# Substitutions at the interface of an antibody Fv with a fatty-acyl-CoA synthase

The target is a fatty-acyl-CoA synthase from the Terrabacteria group.

Target sequence: MIITGGENVYSPEVERVLAEHPDVADVAVIGVPDDRWGESVKAVVQPVDGHSLDPDDLVAYARRRLAGYKVPRSIDVVAEMPRNATGKILKKVLRHPYWPDRAI

Starting Fv, numbered sequentially along each chain: VH: QVQLVQSGAEVKKPGSSVKVSCKASGGSFSSRPYHWVRQAPGQGLEWMGIIFPEVGYTYYNQRFKGRVTITADESTSTAYMELSSLRSEDTAVYYCARSGERLMSASAIDVWGQGTLVTVSS VL: DIVMTQTPLSLSVTPGQPASISCRSSQSLLIPFGRNLLHWYLQKPGQSPQLLIYEASNRASGVPDRFSGSGSGTDFTLKISRVEAEDVGVYYCMQGVQMPITFGQGTKLEIK

Folding the sequences together gives this model.
Amino acid sequence: MIITGGENVYSPEVERVLAEHPDVADVAVIGVPDDRWGESVKAVVQPVDGHSLDPDDLVAYARRRLAGYKVPRSIDVVAEMPRNATGKILKKVLRHPYWPDRAI
Amino acid sequence: QVQLVQSGAEVKKPGSSVKVSCKASGGSFSSRPYHWVRQAPGQGLEWMGIIFPEVGYTYYNQRFKGRVTITADESTSTAYMELSSLRSEDTAVYYCARSGERLMSASAIDVWGQGTLVTVSS
Amino acid sequence: DIVMTQTPLSLSVTPGQPASISCRSSQSLLIPFGRNLLHWYLQKPGQSPQLLIYEASNRASGVPDRFSGSGSGTDFTLKISRVEAEDVGVYYCMQGVQMPITFGQGTKLEIK
Repeated sequence: MIITGGENVYSPEVERVLAEHPDVADVAVIGVPDDRWGESVKAVVQPVDGHSLDPDDLVAYARRRLAGYKVPRSIDVVAEMPRNATGKILKKVLRHPYWPDRAI
Repeated sequence: QVQLVQSGAEVKKPGSSVKVSCKASGGSFSSRPYHWVRQAPGQGLEWMGIIFPEVGYTYYNQRFKGRVTITADESTSTAYMELSSLRSEDTAVYYCARSGERLMSASAIDVWGQGTLVTVSS
Repeated sequence: DIVMTQTPLSLSVTPGQPASISCRSSQSLLIPFGRNLLHWYLQKPGQSPQLLIYEASNRASGVPDRFSGSGSGTDFTLKISRVEAEDVGVYYCMQGVQMPITFGQGTKLEIK
């Protein structure tokens, strides 16, 4: 769960909405440090093969389907998601550069 | 403070493989990812890949995909990089590196091994 | 991939004079809290790289205060206020934002 501006964001809810976008093959939603909000919502998205994905279009898509505080404040487009042997996305790897005081 | 000690220099023939070890001491082995970086004679630094030992995740620079394998053995606190199908242009010093326990930036790499020279010649 | 471009690639400096090295990235390295995941290294002859500056402007432990870093986003500068003989080597910038991790081409600093 992500806490942004004192509001609780359930990352699976945001992931389900973004995963319905026709150009999104996979998505992971993480919290990253934010000096205004404490945490902000970031979506990491993998496009469908051969498709392009404009982060601004995805934000607009989410804005039509989610309460404002749940909309990602940043989007990273990646070619490949980090996964374990069972196919689970490894959010710890995605969060690694943003959290300076955490043991990984 | 964590320290990284690498295996010794190697001379290899084209088409063979090399496996370089990187032993960590003085800190938690699995707490930080390990990077491998090489440097051909007179050239710049070239990032090869990374392992996150805690979760077993690896990522390889596309230039080396299919030829590089990075592994970690927690029981011996040792990371390994294996490069296969060696060519003369693989002659380089190979470094392992990670962030230290006290560094305020997880992405900075401040602990480097001493380097391992791999020479590929016939 | 984030491309890191250093200028100049070579620099010859009289001892006691200042030096300045530029690093530009093809994408912003800025993350929340005004942090830039841009790091500077010095590789002295025959040695492993050593961290000089982390997150654009923070000196690593033991680095003299004649070294300073500045910049944000895509433009970064390393400055040496008074070059000493021990500063000879190759300077690299590195981005830590995304994989693959990438370095600049290096700037060789020599004493004339």

All structures and binding outcomes described here are computed, and none is measured.

## CDR-L1 and CDR-H3 around target Pro100

As for the first substitution, light-chain R35L, the binder ends up with weaker predicted binding. In the starting design, which serves as the baseline, this CDR-L1 arginine hydrogen-bonds to the backbone of target Tyr98 and rests against Pro100. Leucine has no side-chain donor, so losing that bond is a plausible cause, although the variant cannot be placed reliably on the target. Arginine stays.

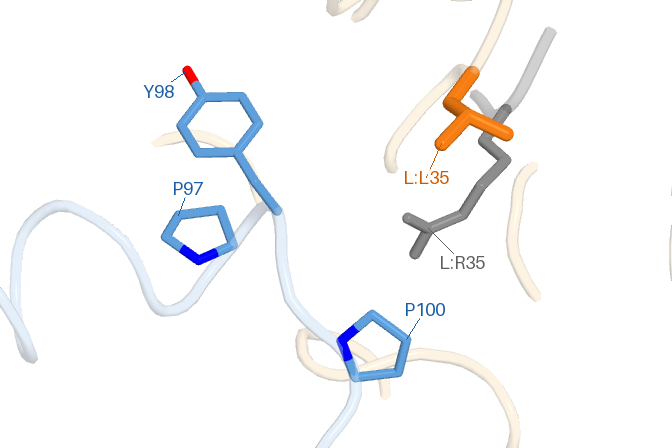
Light-chain R35L beside target Pro97, Tyr98 and Pro100, with the old side chain in gray, the new one in orange and target residues in blue. Here and below, any dashes link polar atoms that lie close in one sampled model; the text goes by what most predictions agree on, which may be fewer bonds.

Next to the baseline, the heavy-chain A106S variant is predicted to bind about equally well. The CDR-H3 alanine only grazes target His96 and Pro100, whereas serine lies against His96, bonds to it through its own backbone, and hydrogen-bonds to the backbones of His96 and Trp99. Meanwhile, light-chain Pro32 loses its packing against target Pro33, which may offset the gain. The substitution is not adopted at this step.

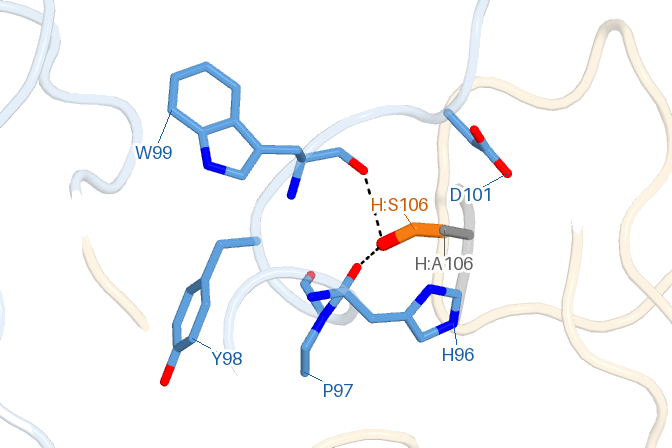
Heavy-chain A106S with target His96, Pro97, Tyr98, Trp99 and Asp101.

If light-chain R35H is made, the baseline is expected to remain the better binder. Histidine can donate a hydrogen bond, but it is shorter than arginine and usually uncharged. No dependable pose emerges, yet this result and that for leucine suggest that engaging target Tyr98 and Pro100 takes a long side chain with a polar tip. Arginine is again retained.

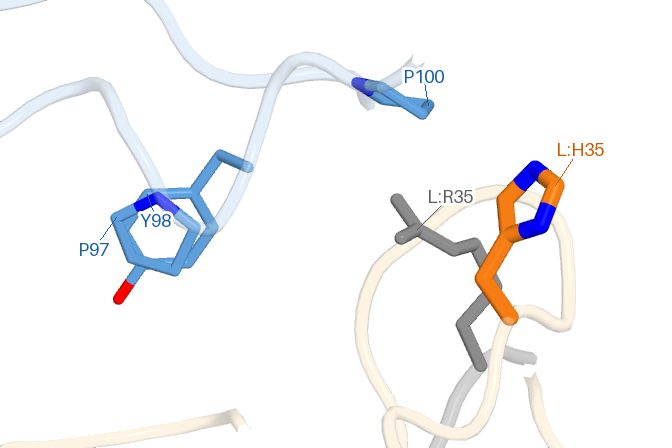
Light-chain R35H with target Pro97, Tyr98 and Pro100.

## CDR-H2 opposite target Leu90 and Lys92

With heavy-chain E54D/S105P, predicted binding ends up worse, and the pair is dropped. Heavy-chain Glu54 forms a salt bridge with target Lys92, while Ser105 skims target Pro100. Aspartate keeps the charge with less reach, and proline restricts the CDR-H3 backbone and removes its amide hydrogen. The variant's pose is uncertain, and this step cannot separate the two effects.

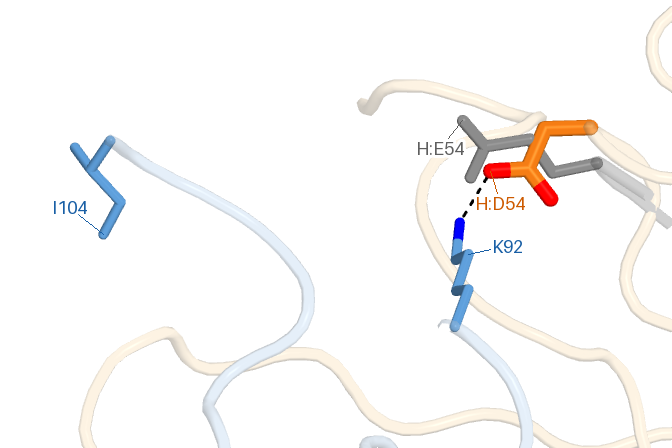
Heavy-chain E54D with target Lys92 and Ile104.

Compared with the baseline, the heavy-chain R32Y/E54Y variant is modelled as a weaker binder and is set aside. Heavy-chain Arg32 has only marginal contact with target Ile104, while Glu54 supplies the countercharge to target Lys92. A neutral tyrosine cannot maintain that salt bridge, which offers one explanation. However, both positions lose a charge, and there is no trustworthy structure to show where either ring goes.

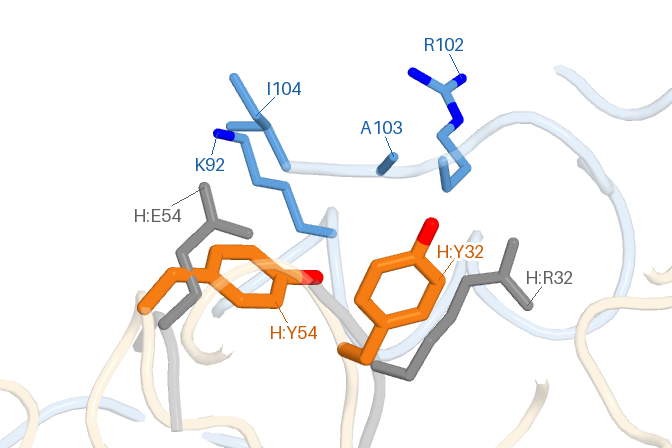
Heavy-chain R32Y/E54Y with target Lys92, Arg102, Ala103 and Ile104.

If heavy-chain V55T/light-chain R35D is introduced, the baseline remains by far the better predicted binder and is kept. Threonine puts a hydroxyl where valine makes a nonpolar contact with target Leu90. Aspartate reverses the arginine's charge and cannot donate its hydrogen bond to target Tyr98. The new contacts are unresolved, and although the result fits the earlier losses at light-chain position 35, either substitution may contribute.

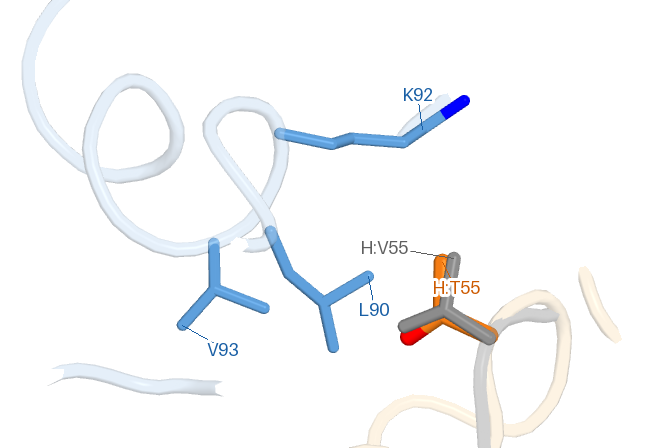
Heavy-chain V55T with target Leu90, Lys92 and Val93, the variant being laid onto the earlier design's pose.

## CDR-L1 and the target loop at Asp34

As for heavy-chain S105H/light-chain F33Y, the computed binding is weaker, so neither substitution is kept. Light-chain Phe33 lies across target Pro33, Asp34 and Asp35, and tyrosine extends its ring with a hydroxyl. Histidine adds bulk where heavy-chain Ser105 just reaches target Pro100. Crowding at either site is conceivable, but the modelled complex is too uncertain to show it.

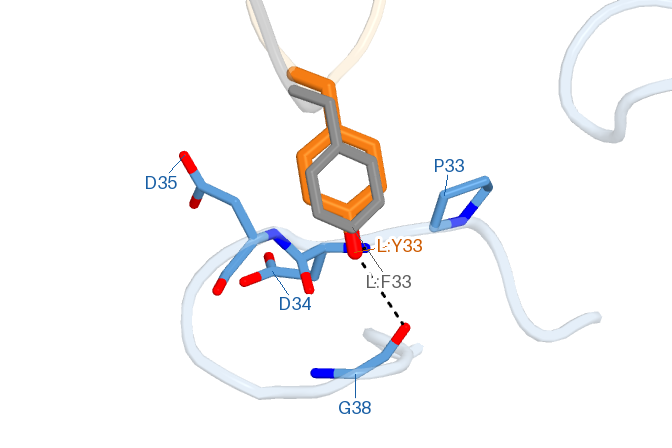
Light-chain F33Y with target Pro33, Asp34, Asp35 and Gly38.

Set against the baseline, the light-chain P32K variant is predicted to bind far worse and is discarded. The original proline sits against target Pro33 and constrains the CDR-L1 backbone. Lysine replaces that compact ring with a flexible, charged chain, and no convincing pose is found. The loss may reflect both poorer nonpolar packing and a loop that holds its shape less well.

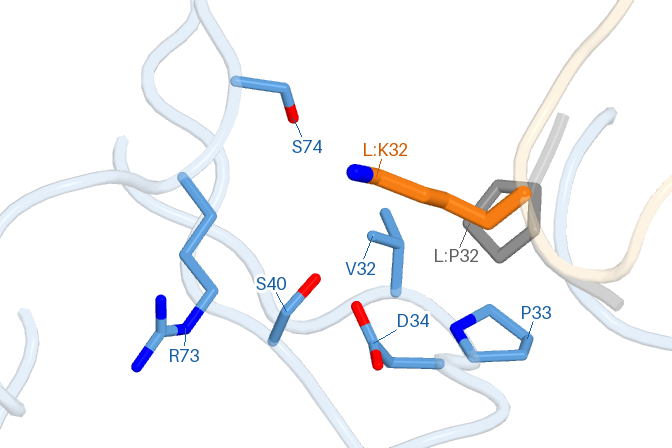
Light-chain P32K with target Val32, Pro33, Asp34, Ser40, Arg73 and Ser74.

If light-chain F33L is made, the baseline is outperformed by a wide margin in predicted binding. Leucine meets the same target residues as phenylalanine, namely Pro33, Asp34 and Asp35. The gains appear elsewhere: light-chain Pro32 now packs against target Val32 and Tyr98, and heavy-chain Ala106 against target His96. A smaller aliphatic side chain seemingly lets the Fv settle more closely. This variant becomes the baseline.

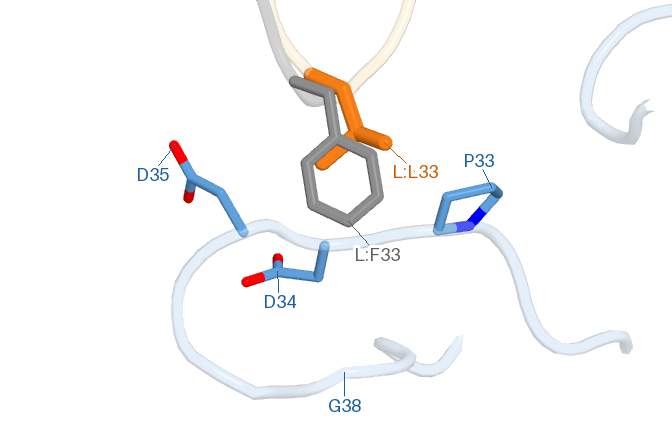
Light-chain F33L with target Pro33, Asp34, Asp35 and Gly38.

With heavy-chain M104G/light-chain L33E, the binder ends up weaker in the prediction, and its pose shifts. Glycine loses the methionine's faint contact with target Pro100. Glutamate leaves the leucine's site to lie against target Val32, forming a salt bridge with Lys42 and a hydrogen bond with Ser74. Heavy-chain Arg32 gains a bond to the backbone of target Trp99, and heavy-chain Leu103 and Ser107 meet target Pro33 and Pro97, respectively.

However, the packing gained in the preceding step disappears. The new polar contacts may not repay that loss and the cost of shedding water, and glycine may also loosen CDR-H3. The baseline stands.

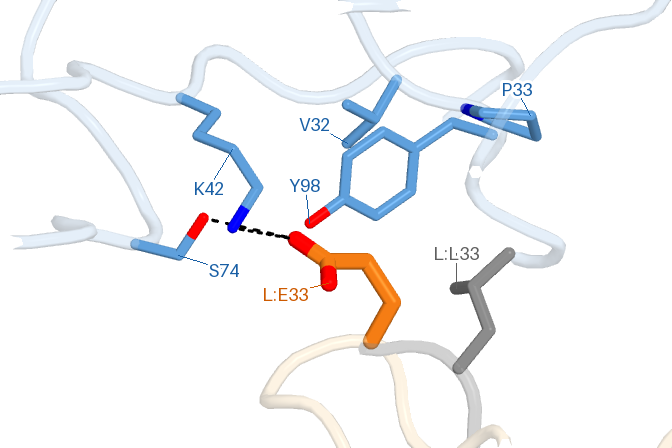
Light-chain L33E with target Val32, Pro33, Lys42, Ser74 and Tyr98, the old binder being laid onto the new pose.

## The loops surrounding the target helix

Next to the baseline, the heavy-chain E54D/light-chain V97L variant is predicted to bind better, and both substitutions are carried forward. Aspartate preserves the packing and salt bridge with target Lys92. In CDR-L3, leucine brushes target Tyr98 as well as Pro97, which valine already grazes, while light-chain Pro32 loses its contact with target Val32. These small differences do not clearly explain the gain. Aspartate's acceptability here does suggest that heavy-chain S105P is the liability in the earlier pairing, although the backgrounds differ.

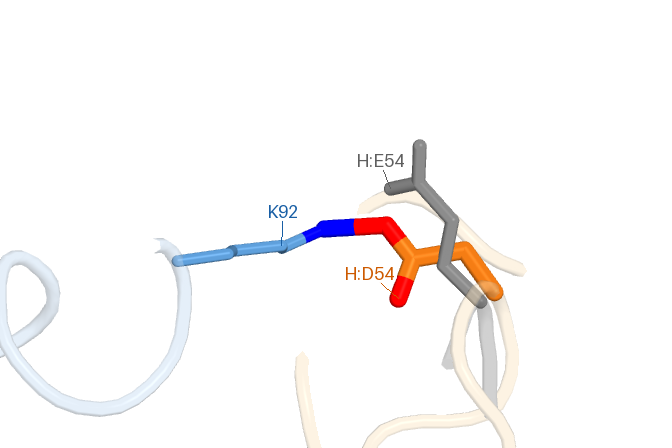
Heavy-chain E54D with target Lys92.

If heavy-chain A106S/S107T is added, the baseline is surpassed in modelled binding, and the variant takes its place. Serine keeps the alanine's packing and backbone hydrogen bond with target His96, and adds a side-chain bond to that residue's backbone. Threonine rests on target Pro97, where heavy-chain Ser107 has no lasting contact, and light-chain Arg35 regains its packing against target Pro100. Since A106S alone is neutral in the starting design, threonine's extra methyl group may matter, but no variant isolates it.

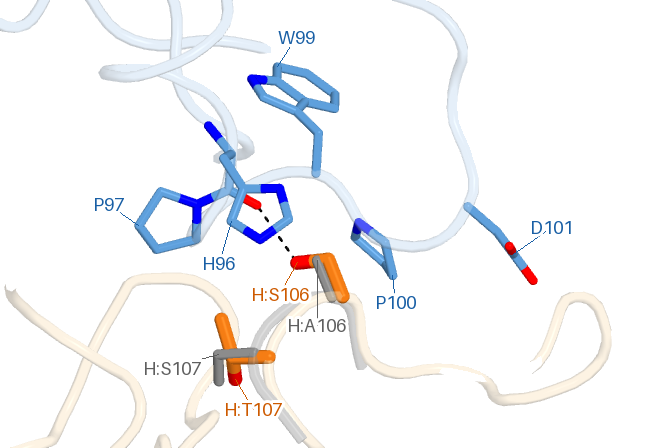
Heavy-chain A106S/S107T with target His96, Pro97, Trp99, Pro100 and Asp101.

As for light-chain G96L, the binder ends up with lower predicted affinity. Leucine, like glycine, makes only glancing contact with target Pro97, and light-chain Arg35 no longer rests on target Pro100. The added bulk thus brings no new packing with the target and may disturb the neighbouring loops. Glycine is retained.

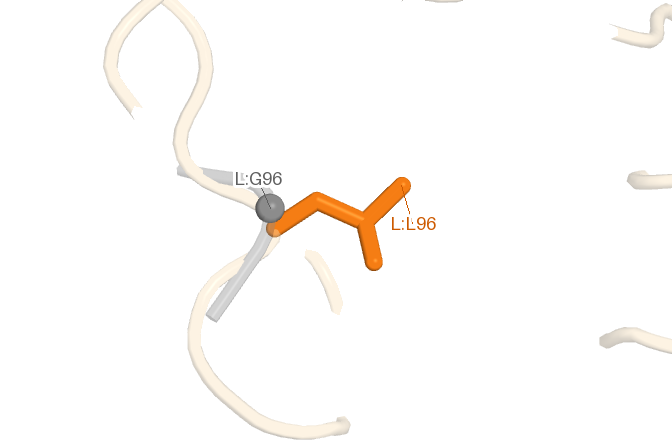
Light-chain G96L, with no target residue near enough to be drawn.

Relative to the baseline, the heavy-chain R102H variant is expected to bind about as well. Neither arginine nor histidine holds a consistent contact with the target from this CDR-H3 position, which probably explains why changing size and charge matters so little. The baseline is unchanged.

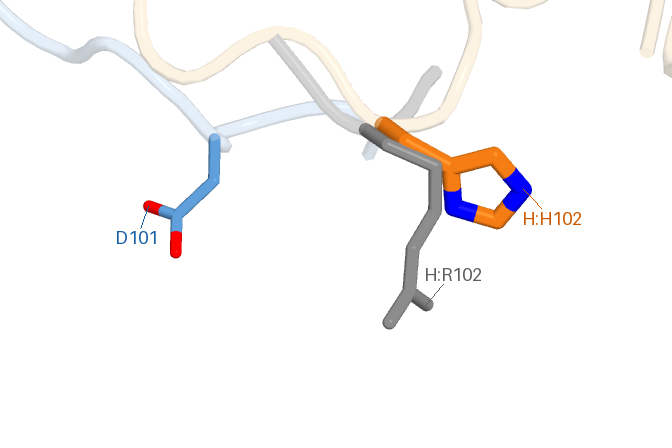
Heavy-chain R102H with target Asp101.

If heavy-chain G100K/light-chain I31W is introduced, the baseline is predicted to be much the better binder, and the pair is rejected. Light-chain Ile31 fits against target Tyr98, where tryptophan may be too large. Heavy-chain Gly100 has no stable target contact, but a long, charged side chain there could distort CDR-H3. Without a reliable pose, the loss cannot be assigned to either.

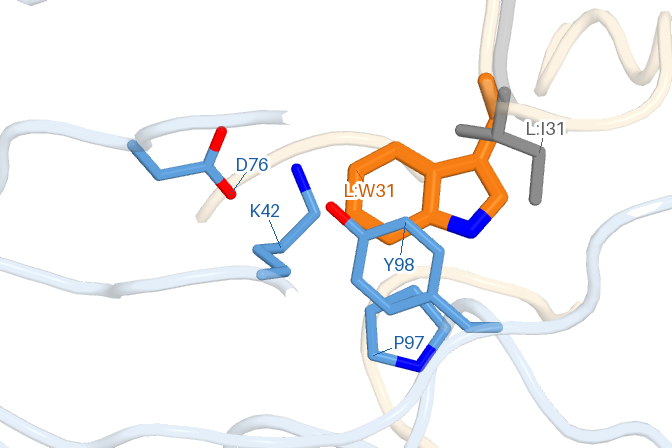
Light-chain I31W with target Lys42, Asp76, Pro97 and Tyr98, the variant being laid onto the earlier design's pose.

## The interface as a whole

The best design carries heavy-chain E54D/A106S/S107T and light-chain F33L/V97L. It is predicted to bind far better than the start, and its interface is modelled with confidence.

Final sequence: VH: QVQLVQSGAEVKKPGSSVKVSCKASGGSFSSRPYHWVRQAPGQGLEWMGIIFPDVGYTYYNQRFKGRVTITADESTSTAYMELSSLRSEDTAVYYCARSGERLMSSTAIDVWGQGTLVTVSS VL: DIVMTQTPLSLSVTPGQPASISCRSSQSLLIPLGRNLLHWYLQKPGQSPQLLIYEASNRASGVPDRFSGSGSGTDFTLKISRVEAEDVGVYYCMQGLQMPITFGQGTKLEIK

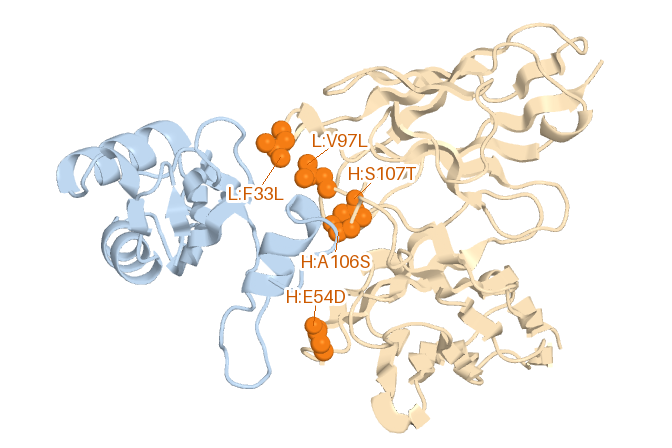
The whole final complex, with the target in pale blue, the binder in pale orange and side chains that differ from the start as orange spheres.

The predictions favor close, largely nonpolar packing along the target helix. Heavy-chain Pro33 and Phe52 meet target His96, and heavy-chain Phe52, Val55 and Tyr57 together cover target Pro82, Leu90 and Val93. Small hydroxyl-bearing residues at heavy-chain positions 106 and 107 suit target His96 and Pro97 when introduced together. Light-chain Leu37 also meets target Pro97, and light-chain Ile31 and Pro32 meet target Tyr98. The clearest individual preferences lie in CDR-L1: a rigid proline at position 32, and leucine over phenylalanine at position 33, facing target Pro33 to Asp35.

Around this packing, the favored design has an acid at heavy-chain position 54 for target Lys92, heavy-chain Arg32 paired with target Asp101, and light-chain Arg35 reaching the backbone of target Tyr98. The predictions disfavor shorter replacements for that light-chain arginine, lysine at light-chain position 32 and bulk at light-chain Gly96. Less certainly, because the evidence comes from paired substitutions, they also discourage large rings at light-chain position 31, charge at light-chain position 33, loss of the CDR-H2 acid, and changes likely to reshape the CDR-H3 backbone.